Client: The target is a DUF4087 domain-containing protein from an unclassified Burkholderia.

Target sequence: MKIARTRCAMWVLGAALALTTAAEAAAAPVKRCGWLENPTPANWWLVDKDGSWTLSTMGNEPVPGLDEMPDMSTQGWVVTNAEEHGYGCACLDLEIDPHSREVTRIVAAKPLPLKRCKADKTLPAP

Starting minibinder: MSRSERDERLYELSAAAYALYRAIRALLERRLGRPLTPAERQALDRAFRRFIYRLKRAFLRANGDDDDDDHHQ

Folding the sequences together gives this model.
Amino acid sequence: MKIARTRCAMWVLGAALALTTAAEAAAAPVKRCGWLENPTPANWWLVDKDGSWTLSTMGNEPVPGLDEMPDMSTQGWVVTNAEEHGYGCACLDLEIDPHSREVTRIVAAKPLPLKRCKADKTLPAP
Amino acid sequence: MSRSERDERLYELSAAAYALYRAIRALLERRLGRPLTPAERQALDRAFRRFIYRLKRAFLRANGDDDDDDHHQ
Repeated sequence: MKIARTRCAMWVLGAALALTTAAEAAAAPVKRCGWLENPTPANWWLVDKDGSWTLSTMGNEPVPGLDEMPDMSTQGWVVTNAEEHGYGCACLDLEIDPHSREVTRIVAAKPLPLKRCKADKTLPAP
Repeated sequence: MSRSERDERLYELSAAAYALYRAIRALLERRLGRPLTPAERQALDRAFRRFIYRLKRAFLRANGDDDDDDHHQ
């Protein structure tokens, strides 16, 4: 039926895997670099040349991968709120649903020196 | 509940949650006699985010409202 439980399914598995990956998966991860903002607890965005990308909002389920980010403040961090909430510069590898523009997973995250974002003329002011 | 009422309740929960975070952070730092390290801040932030997520869901369920569309928010 829907699930081919036959022993000859190796051919079908290969094809099914390819179709599943191409048809149902979010777009392949894309590296996006810009201002990583954490202005208050549980609220995280990446702002790059293409706008704002939501990673987490308070009270909602965070994007998968948020918990696995390294310390993003190691290359410079501007405090804008109590308890070291603020922003820094980063590159994130994001899976994004192109139709909804929602971030579906954070694959990798790398902090960058603040000057990298300050020098990038395609970015808005933080 | 109406969308306007829901937004007000979520705003109040967010404000209370932020006040709670600040109180807990201050207590921890006072007991330690120092600011939290980056690793300790990440652990606190992660724990707090998970707590607030579950609290919000419980609050909405108690009001007959379970996980509204946000994006949506």

Consultant: All the structures and changes in binding discussed here come from computation, not measurement.

Client: What happens if the binder's tyrosine 21 goes to phenylalanine and arginine 49 to glutamate?

Consultant: Tyr21 is in helix 1 and Arg49 in helix 2. Their partners are unknown because the starting design, our reference, has no reliable placement on the target. The variant scores below it and is also unplaced, so contacts cannot explain the loss.

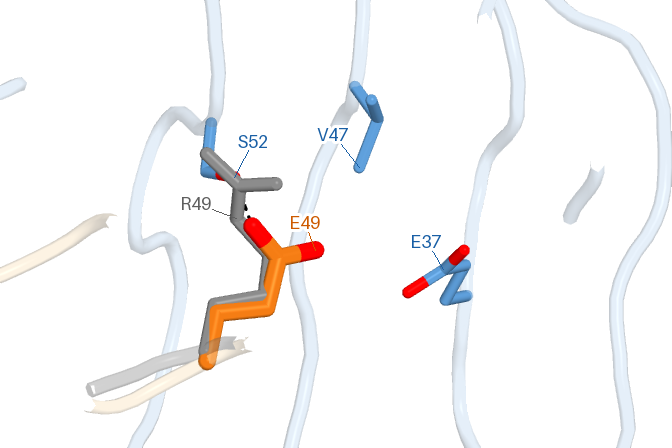
Binder arginine 49 to glutamate, with the old binder overlaid on the new pose: old side chain gray, new one orange, and target Glu37, Val47 and Ser52 blue. Each close-up shows one of several predicted models, with close polar atoms joined by dashes; the discussion ignores those that don't recur across predictions.

Client: And arginine 25 to serine with isoleucine 52 to valine?

Consultant: These sit in helices 1 and 2, respectively, without known partners. Predicted binding is essentially unchanged. Removing a charge and a methyl group leaves the pose uncertain, and neither substitution is kept.

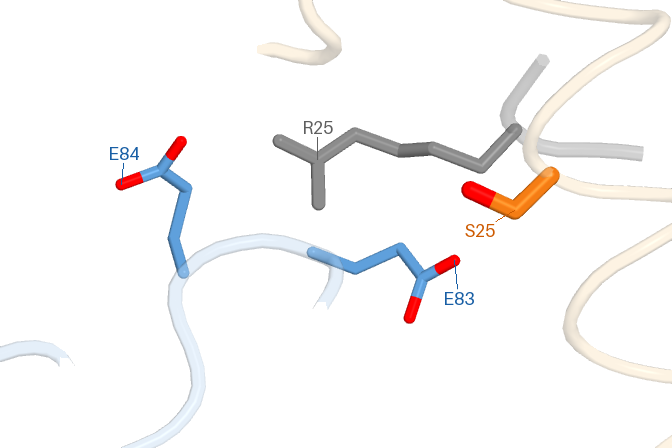
Binder arginine 25 to serine, with target Glu83 and Glu84.

Client: What about tyrosine 21 to methionine alone?

Consultant: This exchanges the helix 1 ring, whose contacts are undefined, for a flexible hydrophobic chain. Predicted affinity falls. No dependable pose emerges, but hydrophobicity alone seems insufficient here.

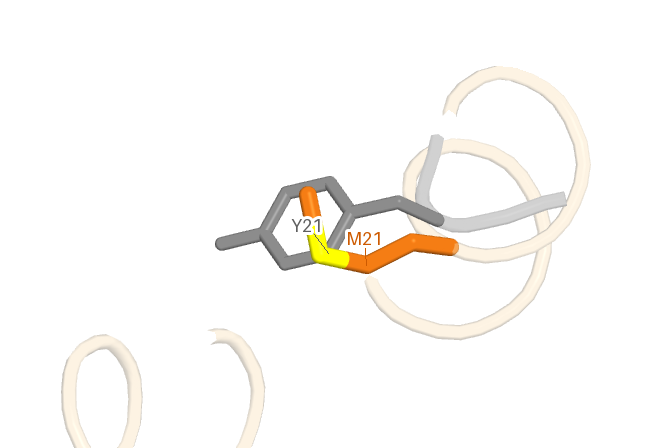
Binder tyrosine 21 to methionine, with the old binder overlaid on the new pose and no target residue near enough to draw.

Client: And tyrosine 21 to glutamate?

Consultant: The same ring gives way to a negative charge, and the variant is predicted to bind worse. Its placement is unclear, though losses with both a greasy and a charged replacement suggest that tyrosine itself contributes something.

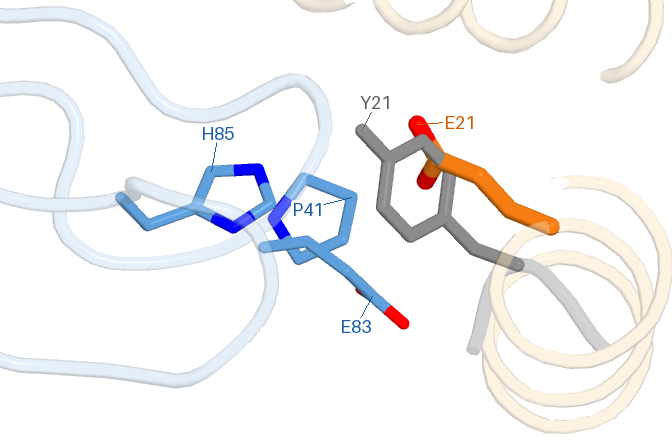
Binder tyrosine 21 to glutamate, with target Pro41, Glu83 and His85.

Client: How does lysine 56 to glutamate fare?

Consultant: Lys56, in helix 2, has no assignable partner in the reference. Predicted binding is reduced, and the pose remains unresolved. Reversing the charge may be unfavorable near acidic parts of the target.

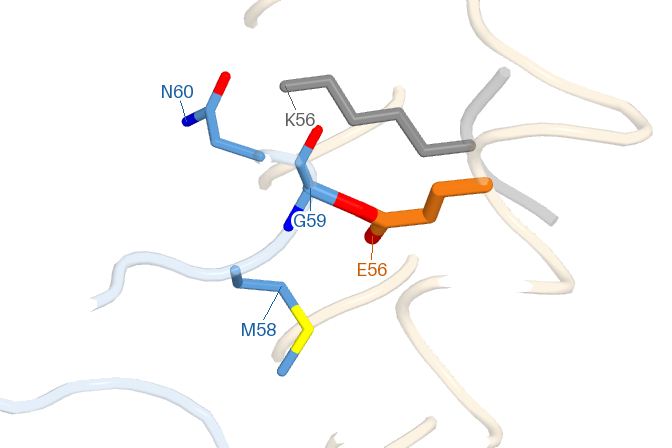
Binder lysine 56 to glutamate, with target Met58, Gly59 and Asn60.

Client: What does glutamine 42 to glutamate do?

Consultant: It turns a helix 2 amide with unknown contacts into an acid. The variant scores below the reference. There is no trustworthy pose to inspect, but the shapes are so similar that charge or the lost hydrogen-bond donor probably matters.

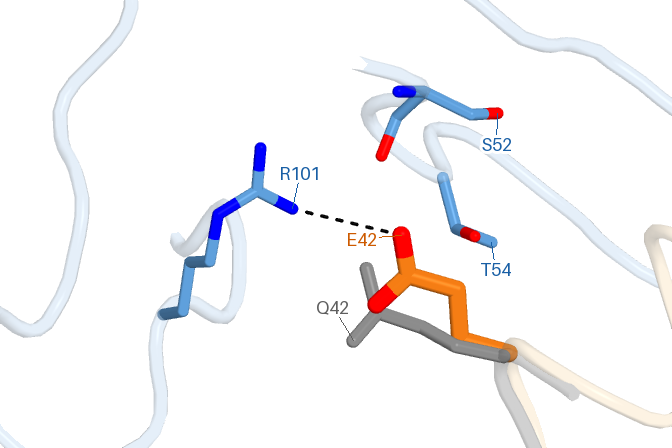
Binder glutamine 42 to glutamate, with the old binder overlaid on the new pose, beside target Ser52, Thr54 and Arg101.

Client: Suppose tyrosine 18 goes to phenylalanine and histidine 71 to asparagine?

Consultant: Tyr18 is in helix 1 and His71 in the binder's tail, neither with established contacts. Predicted affinity stays about level. The variant has no settled position either, so this says little about the lost hydroxyl, and the reference stands.

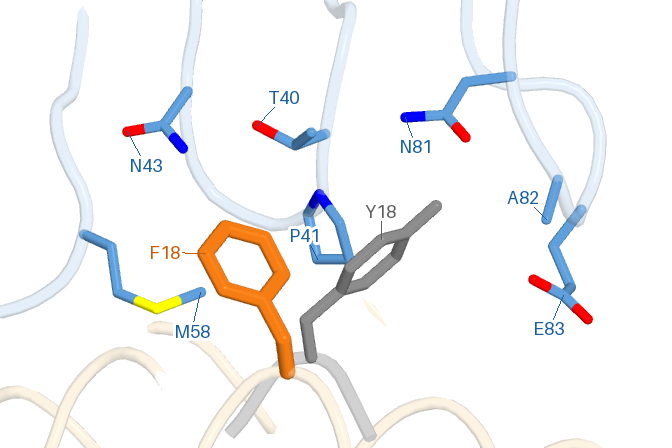
Binder tyrosine 18 to phenylalanine, with target residues including Thr40, Pro41, Asn81 and Glu83.

Client: How about tyrosine 21 to leucine with arginine 50 to glutamate?

Consultant: That changes one residue in each helix, both without defined partners. Predicted binding is reduced, with no clear pose. This fits a preference for Tyr21, although the charge reversal at 50 could also be responsible.

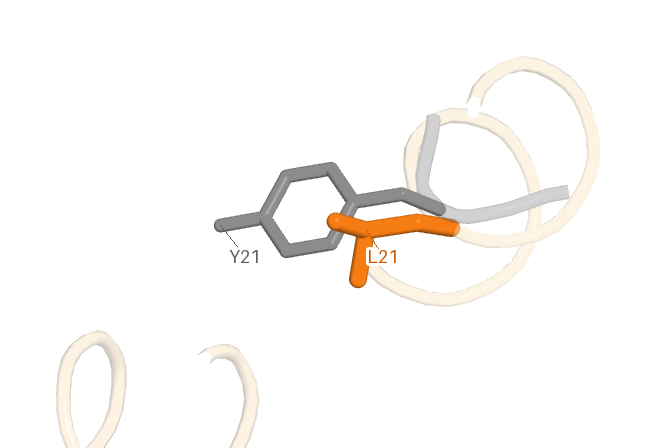
Binder tyrosine 21 to leucine, with the old binder overlaid on the new pose and no target residue within drawing range.

Client: What of arginine 22 to asparagine, arginine 46 to tyrosine and aspartate 70 to asparagine?

Consultant: These charged residues lie in helix 1, helix 2 and the tail, their contacts unknown. The variant is predicted to bind worse. It cannot be placed reliably, and the three effects cannot be separated.

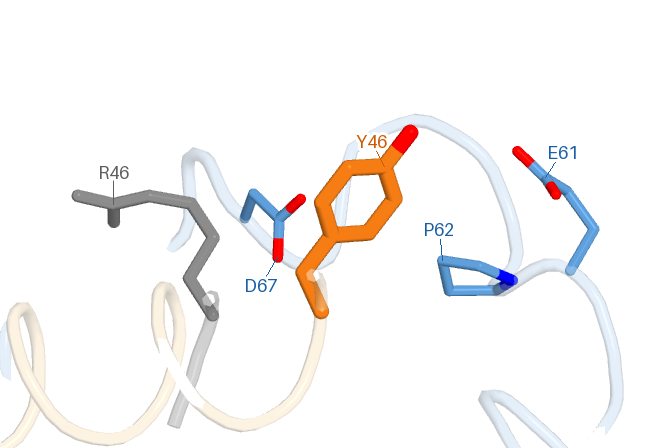
Binder arginine 46 to tyrosine, with target Glu61, Pro62 and Asp67.

Client: And arginine 50 to isoleucine with tyrosine 53 to tryptophan?

Consultant: They are about a turn apart on helix 2, again with no identifiable partners. Predicted affinity falls. The extra hydrophobic surface brings no definite pose, leaving the cause open.

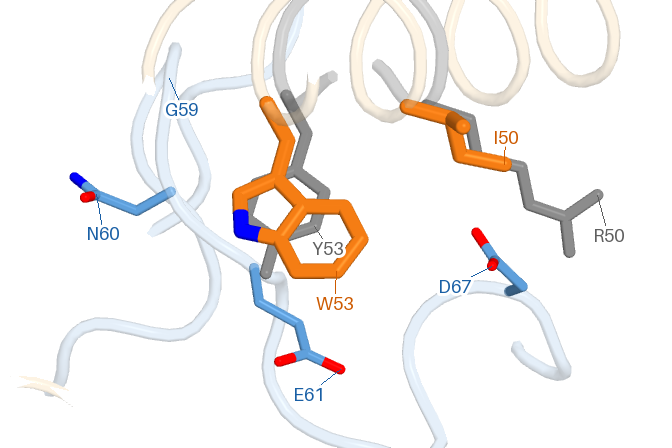
Binder tyrosine 53 to tryptophan and arginine 50 to isoleucine, with target Gly59, Asn60, Glu61 and Asp67.

Client: What about arginine 46 to lysine with tyrosine 53 to valine?

Consultant: Neither helix 2 residue has defined contacts beforehand. The variant scores above the reference and replaces it, carrying both substitutions forward. There is now a credible pose: binder Lys46 rests against target Asp67, and binder Val53 against the target loop of Gly59, Asn60 and Glu61. Compact valine may fit that loop better than an aromatic ring, while lysine keeps a positive charge beside an acid. Neither can be credited alone.

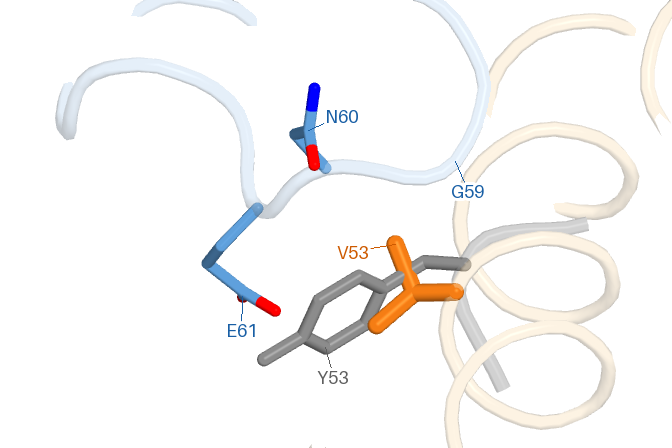
Binder tyrosine 53 to valine, with target Gly59, Asn60 and Glu61.

Client: What follows from tyrosine 18 to phenylalanine, arginine 22 to tyrosine and lysine 56 to histidine?

Consultant: On helix 1, Tyr18 lies against target Thr40 and Pro41 and hydrogen-bonds to Asn81, while binder Arg22 forms a salt bridge with target Glu83. On helix 2, Lys56 contacts target Gly59 and hydrogen-bonds to Asn60. Predicted affinity falls sharply, and the pose becomes uncertain. Disturbing these polar links together probably explains it, though their shares are unknown.

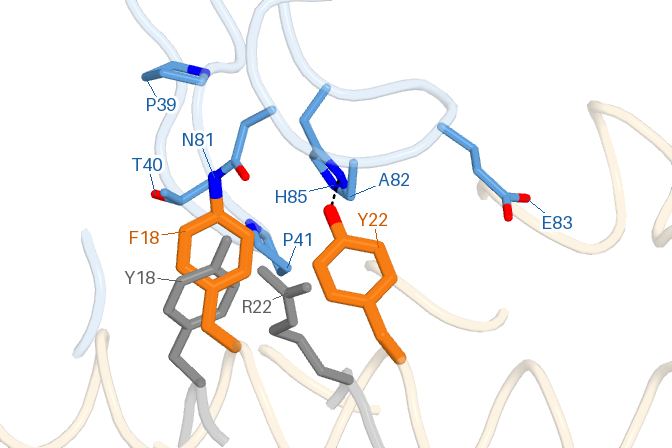
Binder tyrosine 18 to phenylalanine and arginine 22 to tyrosine, with target residues including Thr40, Pro41, Asn81 and Glu83.

Client: And glutamine 42 to tyrosine?

Consultant: In the reference, this helix 2 glutamine hydrogen-bonds to the backbone of target Pro70. The variant is predicted to bind far worse and loses its defined placement. A bulky, rigid ring probably cannot reproduce the amide's fit against that backbone.

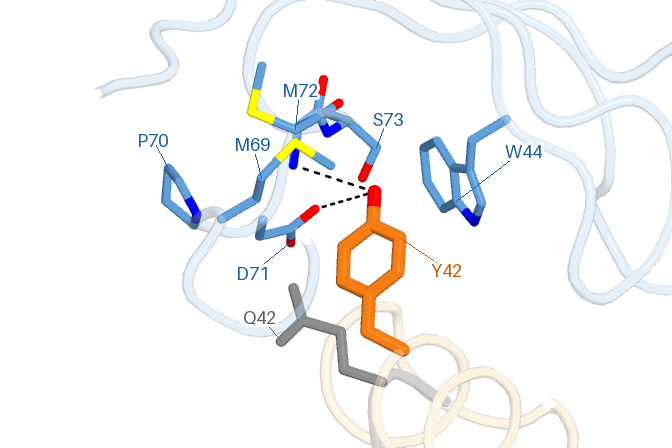
Binder glutamine 42 to tyrosine, with target residues including Trp44, Met69, Pro70 and Asp71.

Client: What does isoleucine 52 to alanine do?

Consultant: Ile52, in helix 2, presses against target Met58 and Gly59. Predicted binding is improved, making this the reference. Ala52 only grazes those same residues, so added contact there is not the reason. A smaller side chain may ease crowding against the loop, and alanine also favors helix formation.

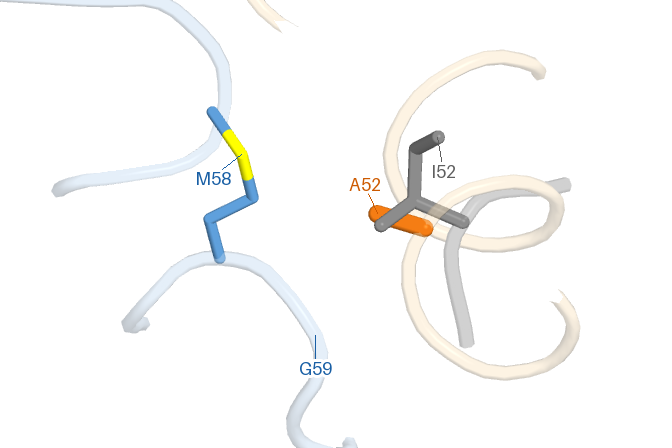
Binder isoleucine 52 to alanine, with target Met58 and Gly59.

Client: How about glutamine 42 to aspartate with alanine 52 to leucine?

Consultant: Binder Gln42 now just brushes target Met69, Pro70 and Asp71, as binder Ala52 does target Met58 and Gly59. The variant scores far below the reference, with no reliable pose. Aspartate might be repelled by target Asp71, consistent with the earlier glutamate result, and leucine might restore crowding. Either could account for the loss.

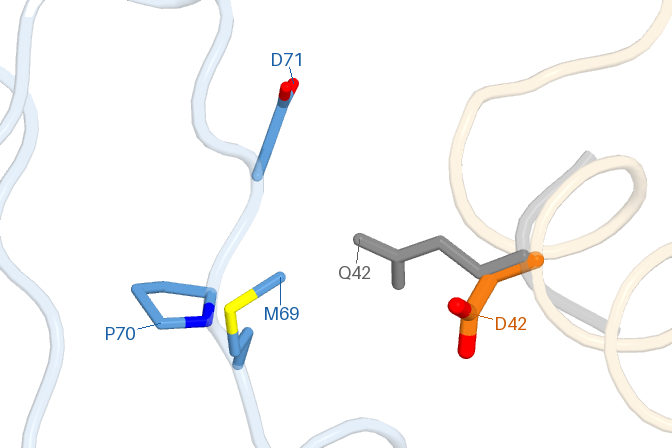
Binder glutamine 42 to aspartate, with the variant overlaid on the earlier design's pose, beside target Met69, Pro70 and Asp71.

Client: And alanine 58 to lysine?

Consultant: The binder's Ala58, in helix 2, makes no consistent contact with the target. Predicted binding is about the same. Lysine finds no regular partner either, presumably because the position lies outside the interface, and it is not kept.

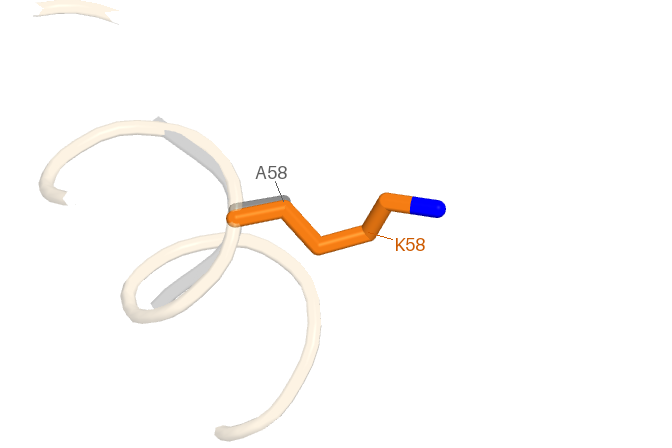
Binder alanine 58 to lysine, with no target residue close enough to show.

Client: What happens with arginine 22 to leucine and lysine 46 to arginine?

Consultant: Binder Arg22 lies along target Glu83 and forms a salt bridge with it, while binder Lys46 meets target Asp67. Predicted binding is greatly reduced, and the placement is no longer clear. Leucine cannot pair with an acid, and arginine at 46 undoes part of the change that first gave a pose. Both may contribute.

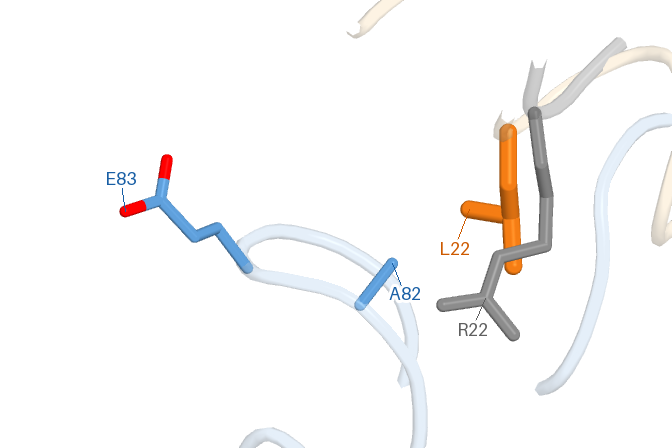
Binder arginine 22 to leucine, with target Ala82 and Glu83.

Client: And serine 14 to methionine, arginine 22 to lysine and alanine 23 to arginine?

Consultant: All are in helix 1. Ser14 scarcely reaches target Met58, Arg22 has its salt bridge to target Glu83, and Ala23 has no lasting target contact. Predicted affinity rises, and the variant becomes the reference.

Binder Met14 now nestles against target Met58, Lys22 still touches target Glu83 but without the salt bridge, and Arg23 has no steady partner. Elsewhere, binder Tyr18 gains a hydrogen bond to target Glu83, and binder Asp45 gains packing with target Pro41 and a hydrogen bond to His85. Binder Tyr21 and Arg49 lose their packing with target Glu83 and Pro62, respectively. The hydrophobic methionine pairing and new hydrogen bonds plausibly outweigh the losses, but no substitution is isolated.

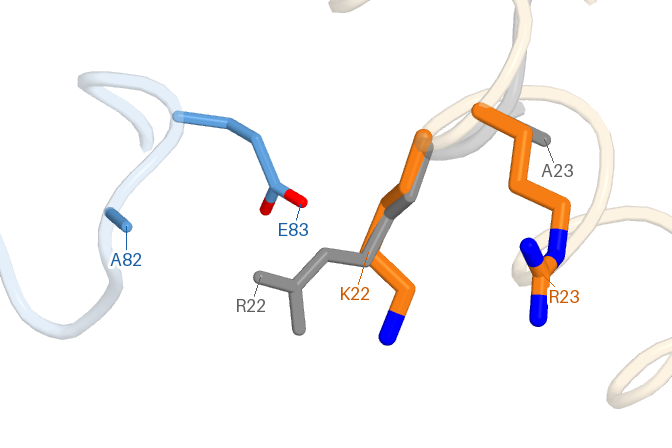
Binder arginine 22 to lysine and alanine 23 to arginine, with target Ala82 and Glu83.

Client: Which design is best overall?

Consultant: This latest reference, which is predicted to bind far better than the start and has a confidently modelled interface. It carries Met14, Lys22, Arg23, Lys46, Ala52 and Val53.

Final sequence: MSRSERDERLYELMAAAYALYKRIRALLERRLGRPLTPAERQALDKAFRRFAVRLKRAFLRANGDDDDDDHHQ

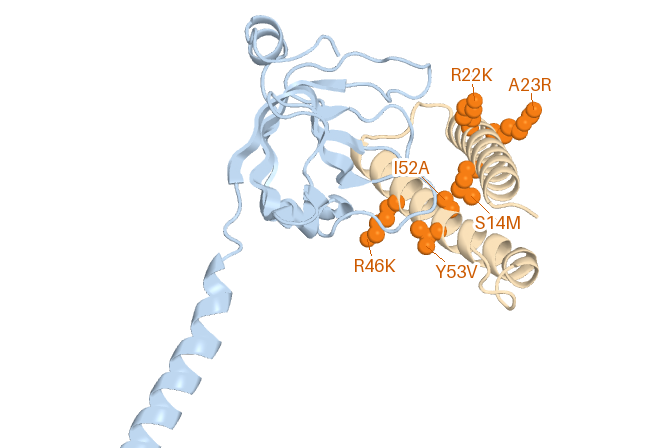
The final complex, with the target pale blue, the binder pale orange and side chains that differ from the start as orange spheres.

Client: So what does this target want from a binder?

Consultant: The predictions favor hydrophobic and aromatic side chains around target Pro41 and Met58. Binder Tyr18 and Phe48 reach both, Met14 covers the methionine, and Tyr21 sits against the proline and target His85. Along the target loop from Met58 to Glu61, they favor compact residues such as binder Ala52 and Val53.

Around that center, they favor basic side chains facing the target's acids: binder Lys22 and Arg25 at target Glu83, Arg41 at target Glu84, and Lys46 and Arg49 at target Asp67, with Arg49 making the salt bridge. Hydrogen bonds run from binder Asp45 to target His85, from Lys56 to target Asn60, and from Arg25 and Arg49 to the target backbone. Binder Arg41, Asp45 and Phe48 are never varied, so their roles rest on the modelled structure alone.

The clearest things to avoid in the binder are replacing Tyr21, making position 56 acidic, and exchanging Gln42 for an acid or a large ring, even though it is not among the final design's main contacts. Combined substitutions also argue, less directly, against bulk at 52 and 53 and against losing the positive charge at 22.